Engineer: What is the starting design, and how does it sit on its target?

Analyst: The target is Small protein A (TmRNA-binding): MRYLFMIVVMLFITGCSSMTKENYDKLHVGMTYTEVRDIFGKANHCDSFIGMRDCMWGDETQYIKIKFVDDKVMLTSSKGLK

The binder is an antibody Fv: VH: QVQLVQSGAEVKKPGSSVKVSCKASGGSISDLALSWVRQAPGQGLEWMGWILPEYSATNYAQKFQGRVIITADESSNTAYMELNSLKSEDTAVYYCAKFFRDSSYSGGNYSDNALDIWGQGTMVTVSS VL: DIVLTQTPLSLPVSLGDQASISCRSSQSLVDDDIKAGVHWYLQKPGQSPKLLIYKNSIRFSGVPDRFSGSGSGTDFTLKISRVEAEDLGVYFCSQADYSHIVTFGAGTKLELK

Structure prediction before any mutation:
């Protein structure tokens, strides 16, 4: 009972995170910044330059990094996603 | 240090085209982001478009869409701006300039889209 | 497109005066994910523009500390604490951050009375 309840609570908490392998697999080249933001919410950090954005969600242990060129996804990488 | 050197002055007739060159030195053009800006005599600065040569990405001001073509040639380390269907109103000095990226200031949600290095300008005169 | 409105268009000064130039954007240059700002250029007669201030308030390398920039949102200001002869020319504000489109203010001519 208590062990099963703790498992359900843990799964519910992790199931609310947008930083999942399932959501990462939705990414493809050509997606707009707005489309990506609709999946993952506001990035923790973005560096921008004319025609480019380099954005990161998460932290050094669990992250998604996306380079946008002309507002379109060009490169993606991730770490620690479940 | 990157330098930008432009082609010489040109005199053109209405309805013709002009192609202004912008040769980079002190760095590869593929590492730059470049903008073309013009200035009619006694007037302000007018943006025409930018190019990211590494990605072959361009964006043009709506006013010039369909008349301007911005390209880059890595083998000659040179960018080009071609303006077609010239009119007398196109008489101006045409500048190429590079976008500055300040690596020491990476505050996330800020943009480093200032133009730090400008070519010397190319006078294009359109007259009958 | 974002319109930048500079005031005044002409600014007569005596050497040693303070000078203040305004740039107002038609839209806020701040959104949820990206803060943007203006850049300031000086164009002296017969020369290409030169970068003075970027991202509202950061002096470009080699720019004297008598130049300062401030502002946020829609209102931005360039100040010169003590005008020198080499400061005369046309000042432009610019933005390129929000819309991938570069726009310039119309310019402010700093000239002797």
């Amino acid at each position: 009972m208590r062990y099963l309840f703790m498992i359900v609570v843990m799964l519910f908490i992790t199931g609310c995170s947008s930083m999942t392998k399932e959501n990462y697999d939705k990414l493809h080249v050509g997606m707009t910044y707005t489309e990506v933001r609709d999946i993952f919410g506001k990035a923790n950090h973005c560096d921008s330059f004319i025609g480019m954005r380099d954005c990161m969600w998460g932290d050094e242990t669990q992250y998604i990094k996306i380079k946008f060129v002309d507002d379109k996804v060009m490169l993606t990488s991730s770490k620690g996603l479940k | 240090q990157v330098q930008l050197v432009q082609s010489g002055a040109e005199v053109k007739k209405p309805g013709s085209s002009v192609k202004v060159s912008c040769k980079a030195s002190g760095g590869s053009i593929s590492d730059l982001a470049l903008s073309w800006v013009r200035q009619a005599p006694g007037q302000g600065l007018e943006w025409m478009g930018w190019i990211l040569p590494e990605y072959s990405a361009t964006n043009y001001a709506q006013k010039f869409q369909g008349r301007v073509i911005i390209t880059a040639d890595e083998s000659s380390n040179t960018a080009y701006m071609e303006l077609n269907s010239l009119k007398s109103e196109d008489t101006a000095v045409y500048y190429c300039a590079k976008f500055f990226r300040d690596s020491s200031y990476s505050g996330g949600n800020y943009s480093d889209n200032a133009l730090d290095i400008w070519g010397q300008g190319t006078m294009v005169t359109v007259s009958s | 497109d974002i319109v930048l409105t500079q005031t005044p268009l002409s600014l007569p000064v005596s050497l040693g005066d303070q000078a203040s130039i305004s740039c107002r954007s038609s839209q806020s240059l701040v959104d949820d994910d990206i803060k943007a700002g203006v850049h300031w250029y000086l164009q002296k007669p017969g020369q290409s523009p030169k970068l003075l201030i970027y991202k509202n308030s950061i002096r470009f390398s080699g720019v004297p500390d008598r130049f300062s920039g401030s502002g946020s949102g829609t209102d931005f200001t360039l100040k010169i604490s003590r005008v020198e002869a080499e400061d005369l020319g046309v000042y432009f504000c610019s933005q390129a951050d929000y819309s991938h489109i570069v726009t310039f203010g119309a310019g402010t001519k700093l000239e002797l009375k």

HC and LC mark its heavy and light chains, each numbered sequentially. All structures and binding outcomes here are computed, not measured.

The Fv sits over target Phe49, Ile50, Gly51 and Met52. HC Ala33, Phe99 and Arg101 meet target Phe49, while HC Trp50, Leu52 and Tyr55 cover the rest of that stretch. To one side, LC Asp32 and Asp33 form salt bridges with target Arg37.

Engineer: What happens with HC p.Ala57Val and LC p.Ile34Phe?

Analyst: HC Ala57 in CDR-H2 grazes target Val69, and LC Ile34 in CDR-L1 rests against target Arg53. Predicted affinity increases, making this the best design so far. The valine contacts target Val69 and Asp70, and the phenylalanine spans target Tyr33 and Arg53. Both larger side chains probably fill spare room, though their contributions cannot be separated.

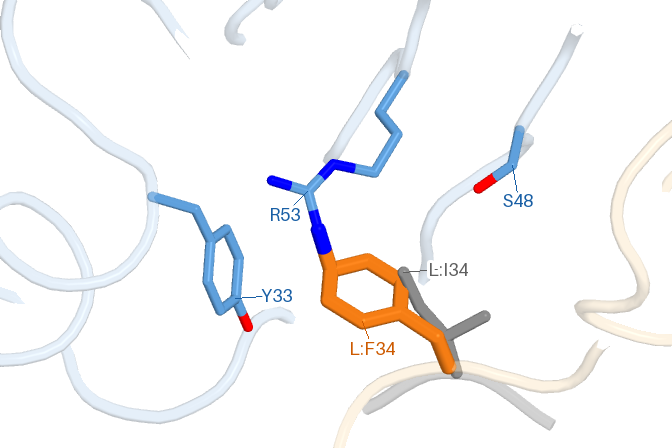
LC p.Ile34Phe near target Tyr33 and Arg53, with the old side chain gray, the new one orange and target residues blue. Each close-up shows one of several predicted models, with close polar atoms joined by dashes; the text follows the consensus of the predictions, so the two can differ.

Engineer: What about adding HC p.Asp112Gln and LC p.Ala96Leu?

Analyst: HC Asp112 in CDR-H3 lies against target Phe49, and LC Ala96 in CDR-L3 just reaches target Ile50. The predicted effect is negative, so neither edit stays. Leucine meets Ile50 more fully, but glutamine leaves Phe49 and only brushes target Ser48. That loss may outweigh the gains.

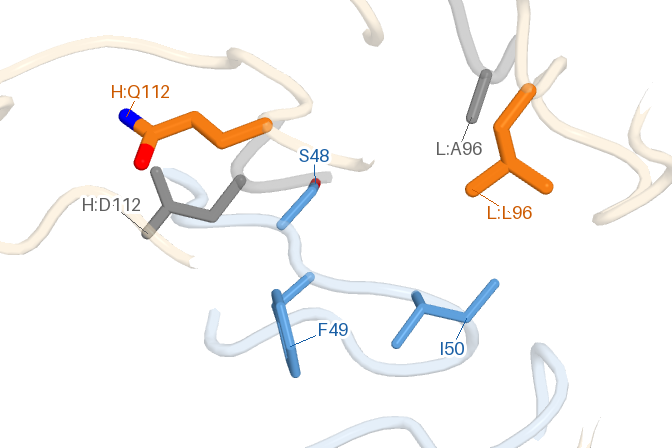
HC p.Asp112Gln and LC p.Ala96Leu beside target Ser48, Phe49 and Ile50.

Engineer: And HC p.Leu52Ser with HC p.Ser106Tyr?

Analyst: HC Leu52 in CDR-H2 covers target Gly51 and Met52, while HC Ser106 in CDR-H3 skims target His45 and Asp47. The modelled interaction gets weaker. Neither replacement holds a steady contact, and losing leucine's nonpolar cover is a plausible cause.

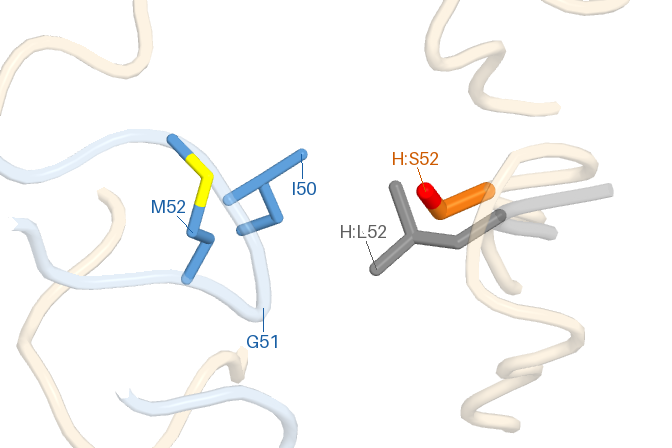
HC p.Leu52Ser beside target Gly51 and Met52.

Engineer: How does HC p.Val57His fare?

Analyst: The valine touches target Val69 and Asp70. With histidine, predicted binding is reduced. The ring keeps Val69 but loses Asp70, suggesting that a compact branched side chain fits better.

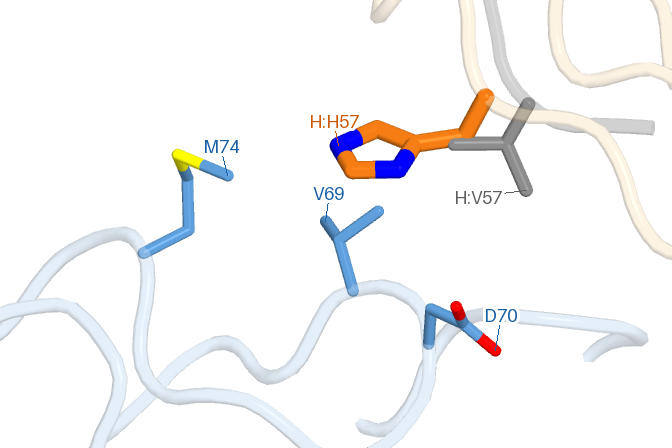
HC p.Val57His near target Val69, Asp70 and Met74.

Engineer: What does HC p.Ser111Ile do?

Analyst: This CDR-H3 serine makes only glancing contact with target Ser48. Predicted binding is improved, and the variant becomes the best design so far. Isoleucine lies against target Ser48 and Phe49, probably burying more of that strand under a hydrophobic side chain.

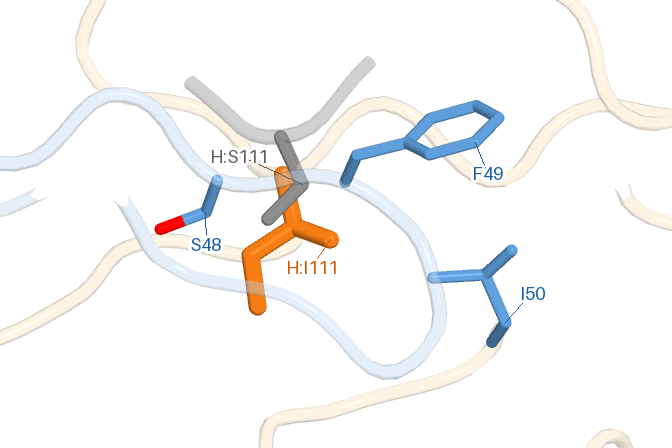
HC p.Ser111Ile beside target Ser48, Phe49 and Ile50.

Engineer: What if HC p.Ile111Ser and LC p.Phe34Ile restore the starting residues there?

Analyst: HC Ile111 covers target Ser48 and Phe49, and LC Phe34 meets target Tyr33 and Arg53. Predicted affinity decreases. The restored residues miss Phe49 and Tyr33, and HC Asp112 loses the backbone hydrogen bonds it makes with target Ser48 and Ile50 in the best design so far. The larger residues may help seat the loops.

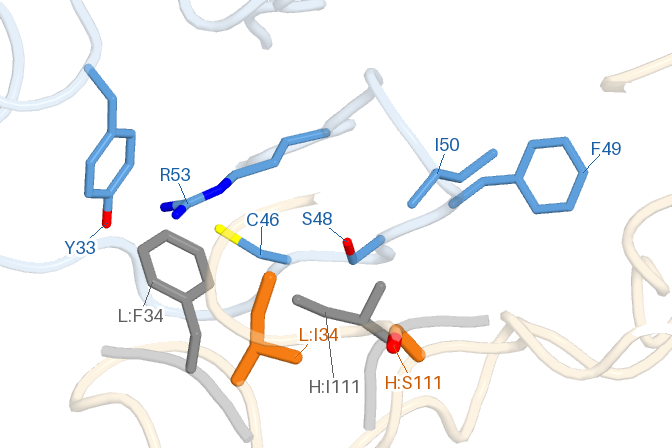
LC p.Phe34Ile and HC p.Ile111Ser among target Tyr33, Ser48, Phe49 and Arg53.

Engineer: How about HC p.Asp112Trp with LC p.His100Thr?

Analyst: Besides those backbone bonds, HC Asp112 touches target Phe49. LC His100 in CDR-L3 contacts target Ile50 and Gly51 and hydrogen-bonds to the glycine's backbone. The pair has a negative predicted effect. Neither new residue stays in contact with the target. Tryptophan may be too bulky and threonine too short, but either could be responsible.

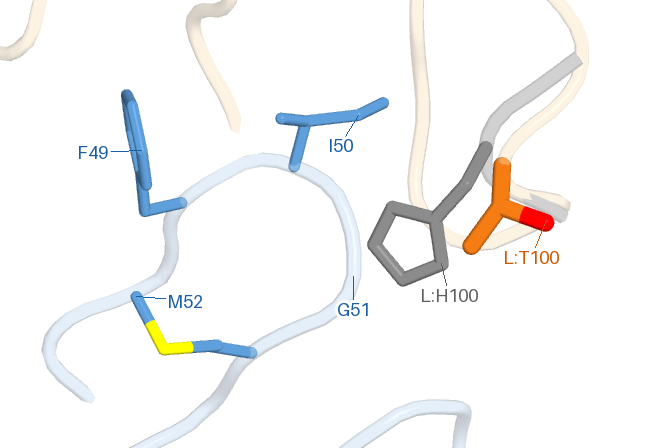
LC p.His100Thr near target Ile50 and Gly51.

Engineer: And HC p.Phe99His?

Analyst: This CDR-H3 phenylalanine sits against target Phe49 and Ile50. Predicted binding is essentially unchanged, and the best design so far stays as it is. Histidine touches the same residues, so either flat ring seems to serve.

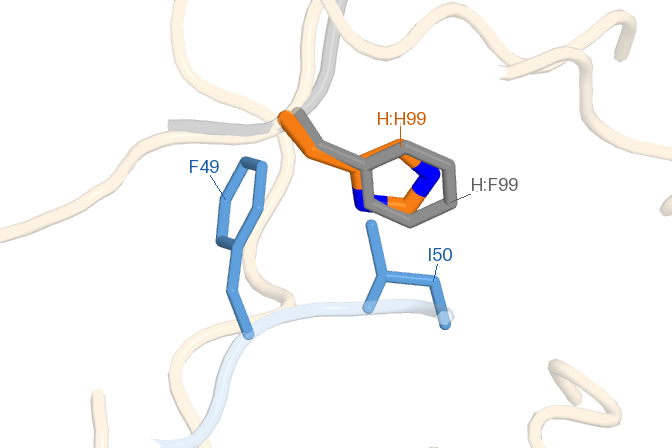
HC p.Phe99His beside target Phe49 and Ile50.

Engineer: What comes of LC p.His100Met?

Analyst: The histidine meets target Ile50 and bonds to the backbone of target Gly51. Predicted affinity decreases sharply. The variant has no reliably modelled position, so contacts cannot explain the result. One possibility is that methionine cannot replace the hydrogen bond.

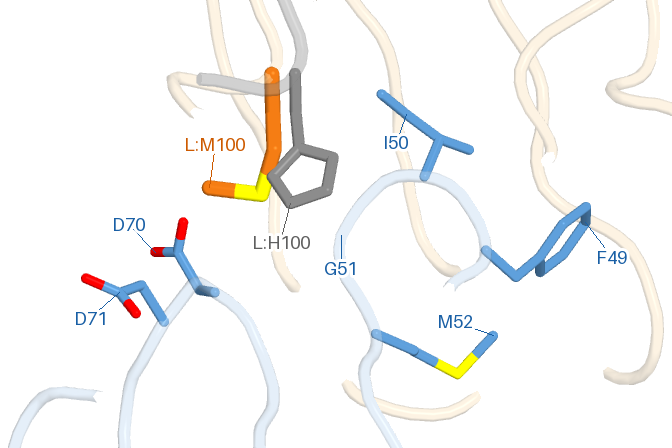
LC p.His100Met with target Ile50, Gly51 and Met52.

Engineer: What about HC p.Phe100Ile and HC p.Arg101Val?

Analyst: In CDR-H3, HC Phe100 grazes target Phe49. HC Arg101 lies against that ring and forms a salt bridge with target Asp54. The modelled interaction gets much weaker. Isoleucine remains marginal, valine has no lasting contact, and HC Phe99, Ile111 and Asp112 all lose Phe49. The missing charge pair and a shifted loop could both contribute.

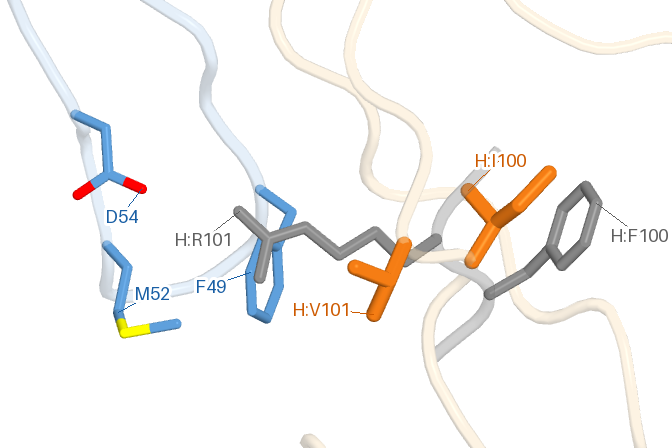
HC p.Arg101Val and HC p.Phe100Ile near target Phe49 and Asp54.

Engineer: And HC p.Phe99His together with LC p.His100Asp?

Analyst: HC Phe99 contacts target Phe49 and Ile50, and LC His100 contacts target Ile50 and Gly51. Predicted affinity increases greatly, and both edits enter the best design so far. The new residues preserve those contacts, including the Gly51 hydrogen bond, and aspartate adds a salt bridge with target Arg53. That arginine also gains contact with HC Ile111 and a hydrogen bond to the LC Tyr98 backbone.

Because the HC edit alone is neutral, the aspartate probably drives the gain by pairing with the positive charge, although the edits could cooperate.

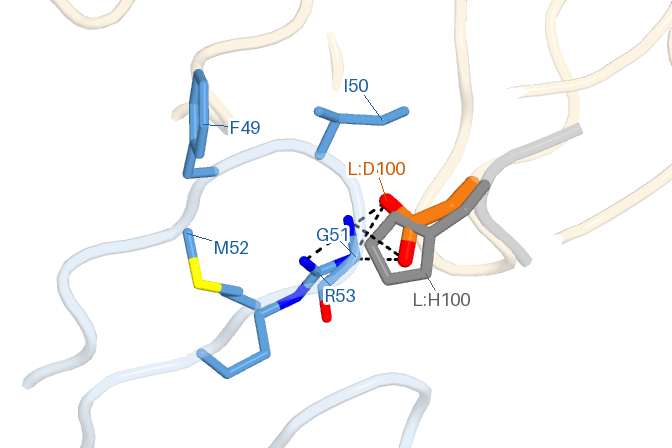
LC p.His100Asp beside target Ile50, Gly51 and Arg53.

Engineer: From there, what does HC p.Leu52Phe do?

Analyst: The leucine lies over target Gly51 and Met52. The predicted effect is strongly negative. Phenylalanine meets target Phe49 instead, and HC Ile111 loses target Phe49 and Arg53. Since the serine variant also fares worse, this site appears to suit a medium-sized aliphatic residue.

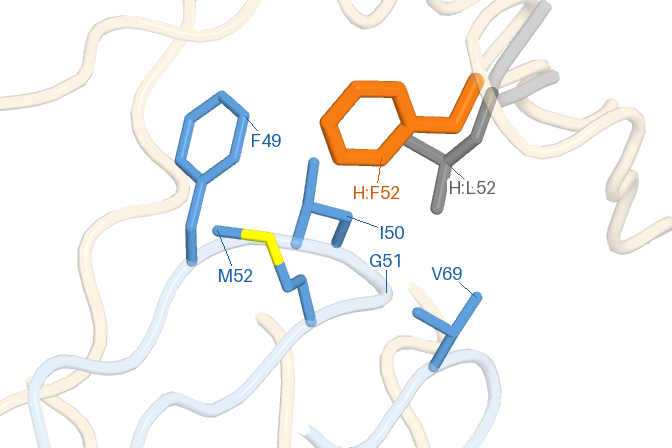
HC p.Leu52Phe near target Phe49, Gly51 and Met52.

Engineer: How do HC p.Trp50Val and HC p.Ile111Thr fare?

Analyst: HC Trp50 in CDR-H2 spans target Ile50, Gly51 and Asp70, while HC Ile111 reaches target Ser48, Phe49 and Arg53. Predicted binding is greatly reduced. Valine only brushes Ile50, threonine keeps just Ser48, and the LC Asp100 salt bridge disappears. Together, the smaller residues probably leave the interface underfilled.

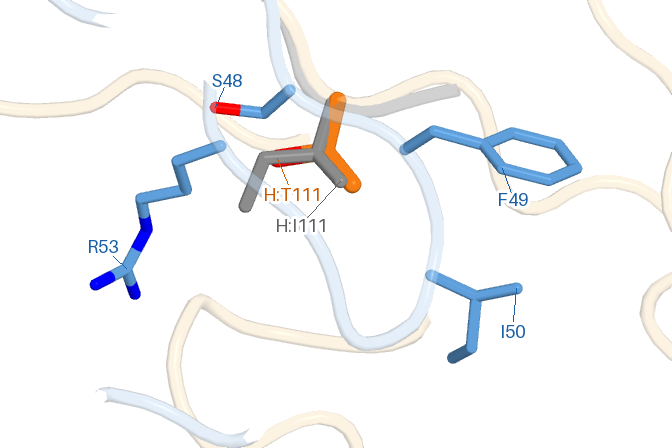
HC p.Ile111Thr beside target Ser48, Phe49 and Arg53.

Engineer: What happens with HC p.Asn113Tyr and LC p.Phe34Glu?

Analyst: HC Asn113 in CDR-H3 touches target Ile50, and LC Phe34 now meets target Tyr33, Cys46 and Arg53. The modelled interaction gets far weaker. Tyrosine spreads across target Ser48 to Ile50, but HC Asp112 loses its backbone bond to Ser48. Glutamate finds no stable partner, even in Arg53. Crowding in CDR-H3, loss of the LC ring, or both may be the cause.

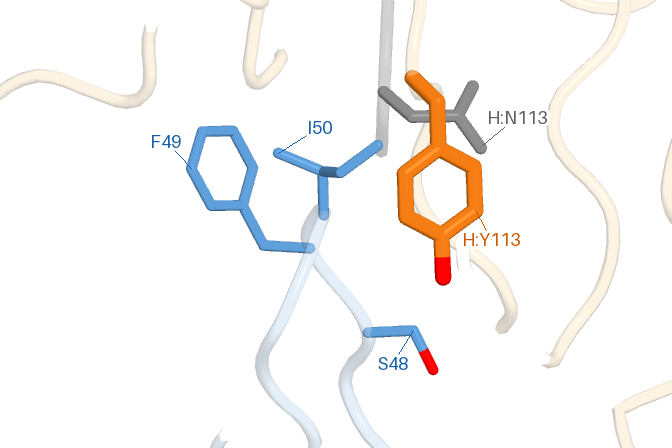
HC p.Asn113Tyr beside target Ser48, Phe49 and Ile50.

Engineer: And HC p.Arg101Pro?

Analyst: The arginine contacts target Phe49 and pairs with target Asp54. There is a large decrease in predicted affinity. Proline keeps Phe49, but the Asp54 salt bridge goes, as does the one between LC Asp100 and target Arg53. The charge likely matters, and proline's restricted backbone may also distort the loop.

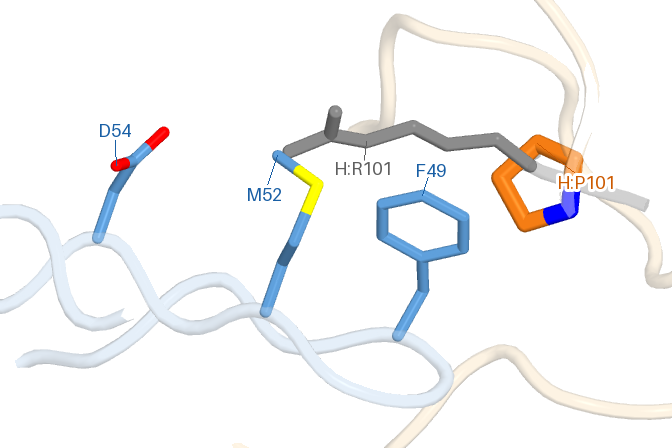
HC p.Arg101Pro near target Phe49 and Asp54.

Engineer: What about HC p.Val57Ser with LC p.Phe34Ala?

Analyst: HC Val57 rests on target Val69 and Asp70, and LC Phe34 on target Tyr33, Cys46 and Arg53. Predicted binding is much reduced. Serine retains only faint contacts, and alanine has no steady ones. Lost nonpolar surface is the likely reason, though each edit's share is unknown.

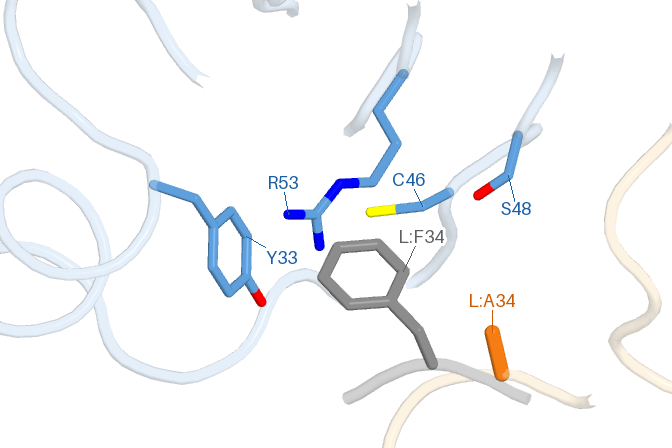
LC p.Phe34Ala near target Tyr33, Cys46 and Arg53.

Engineer: Which design is best overall?

Analyst: It carries HC p.Ala57Val, p.Phe99His and p.Ser111Ile with LC p.Ile34Phe and p.His100Asp. Its predicted binding is greatly improved over the start, and its interface is modelled with confidence.

Its sequence is: VH: QVQLVQSGAEVKKPGSSVKVSCKASGGSISDLALSWVRQAPGQGLEWMGWILPEYSVTNYAQKFQGRVIITADESSNTAYMELNSLKSEDTAVYYCAKHFRDSSYSGGNYIDNALDIWGQGTMVTVSS VL: DIVLTQTPLSLPVSLGDQASISCRSSQSLVDDDFKAGVHWYLQKPGQSPKLLIYKNSIRFSGVPDRFSGSGSGTDFTLKISRVEAEDLGVYFCSQADYSDIVTFGAGTKLELK

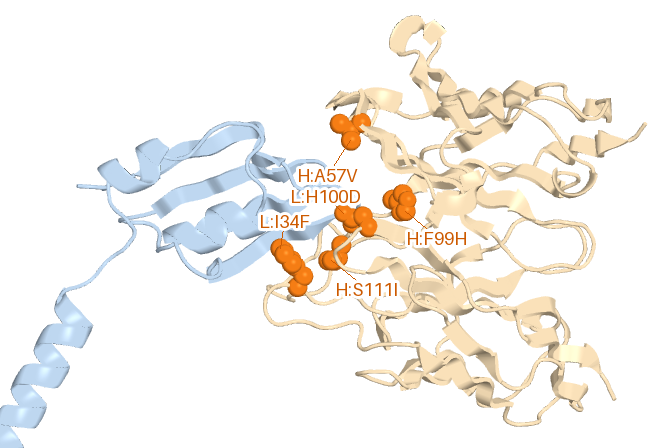
The whole final complex, with the target pale blue, the binder pale orange and side chains that differ from the start as orange spheres.

Engineer: So what does this target want from a binder?

Analyst: The predictions favor close cover of target Ser48 through Met52: tryptophan at HC 50, leucine at HC 52, isoleucine at HC 111 and either phenylalanine or histidine at HC 99, with HC Asp112 bonding backbone to backbone. On the flanks, they favor valine at HC 57 against target Val69 and an aromatic ring at LC 34 against target Tyr33 and Arg53. Several of these preferences rest on paired edits.

They also favor well-placed charges, with HC Arg101 facing target Asp54, and LC Asp100 reaching target Arg53 while bonding to the backbone of target Gly51. They argue against removing those charges, shrinking the nonpolar contact residues, or putting bulky rings at HC 52 and possibly HC 112 and 113.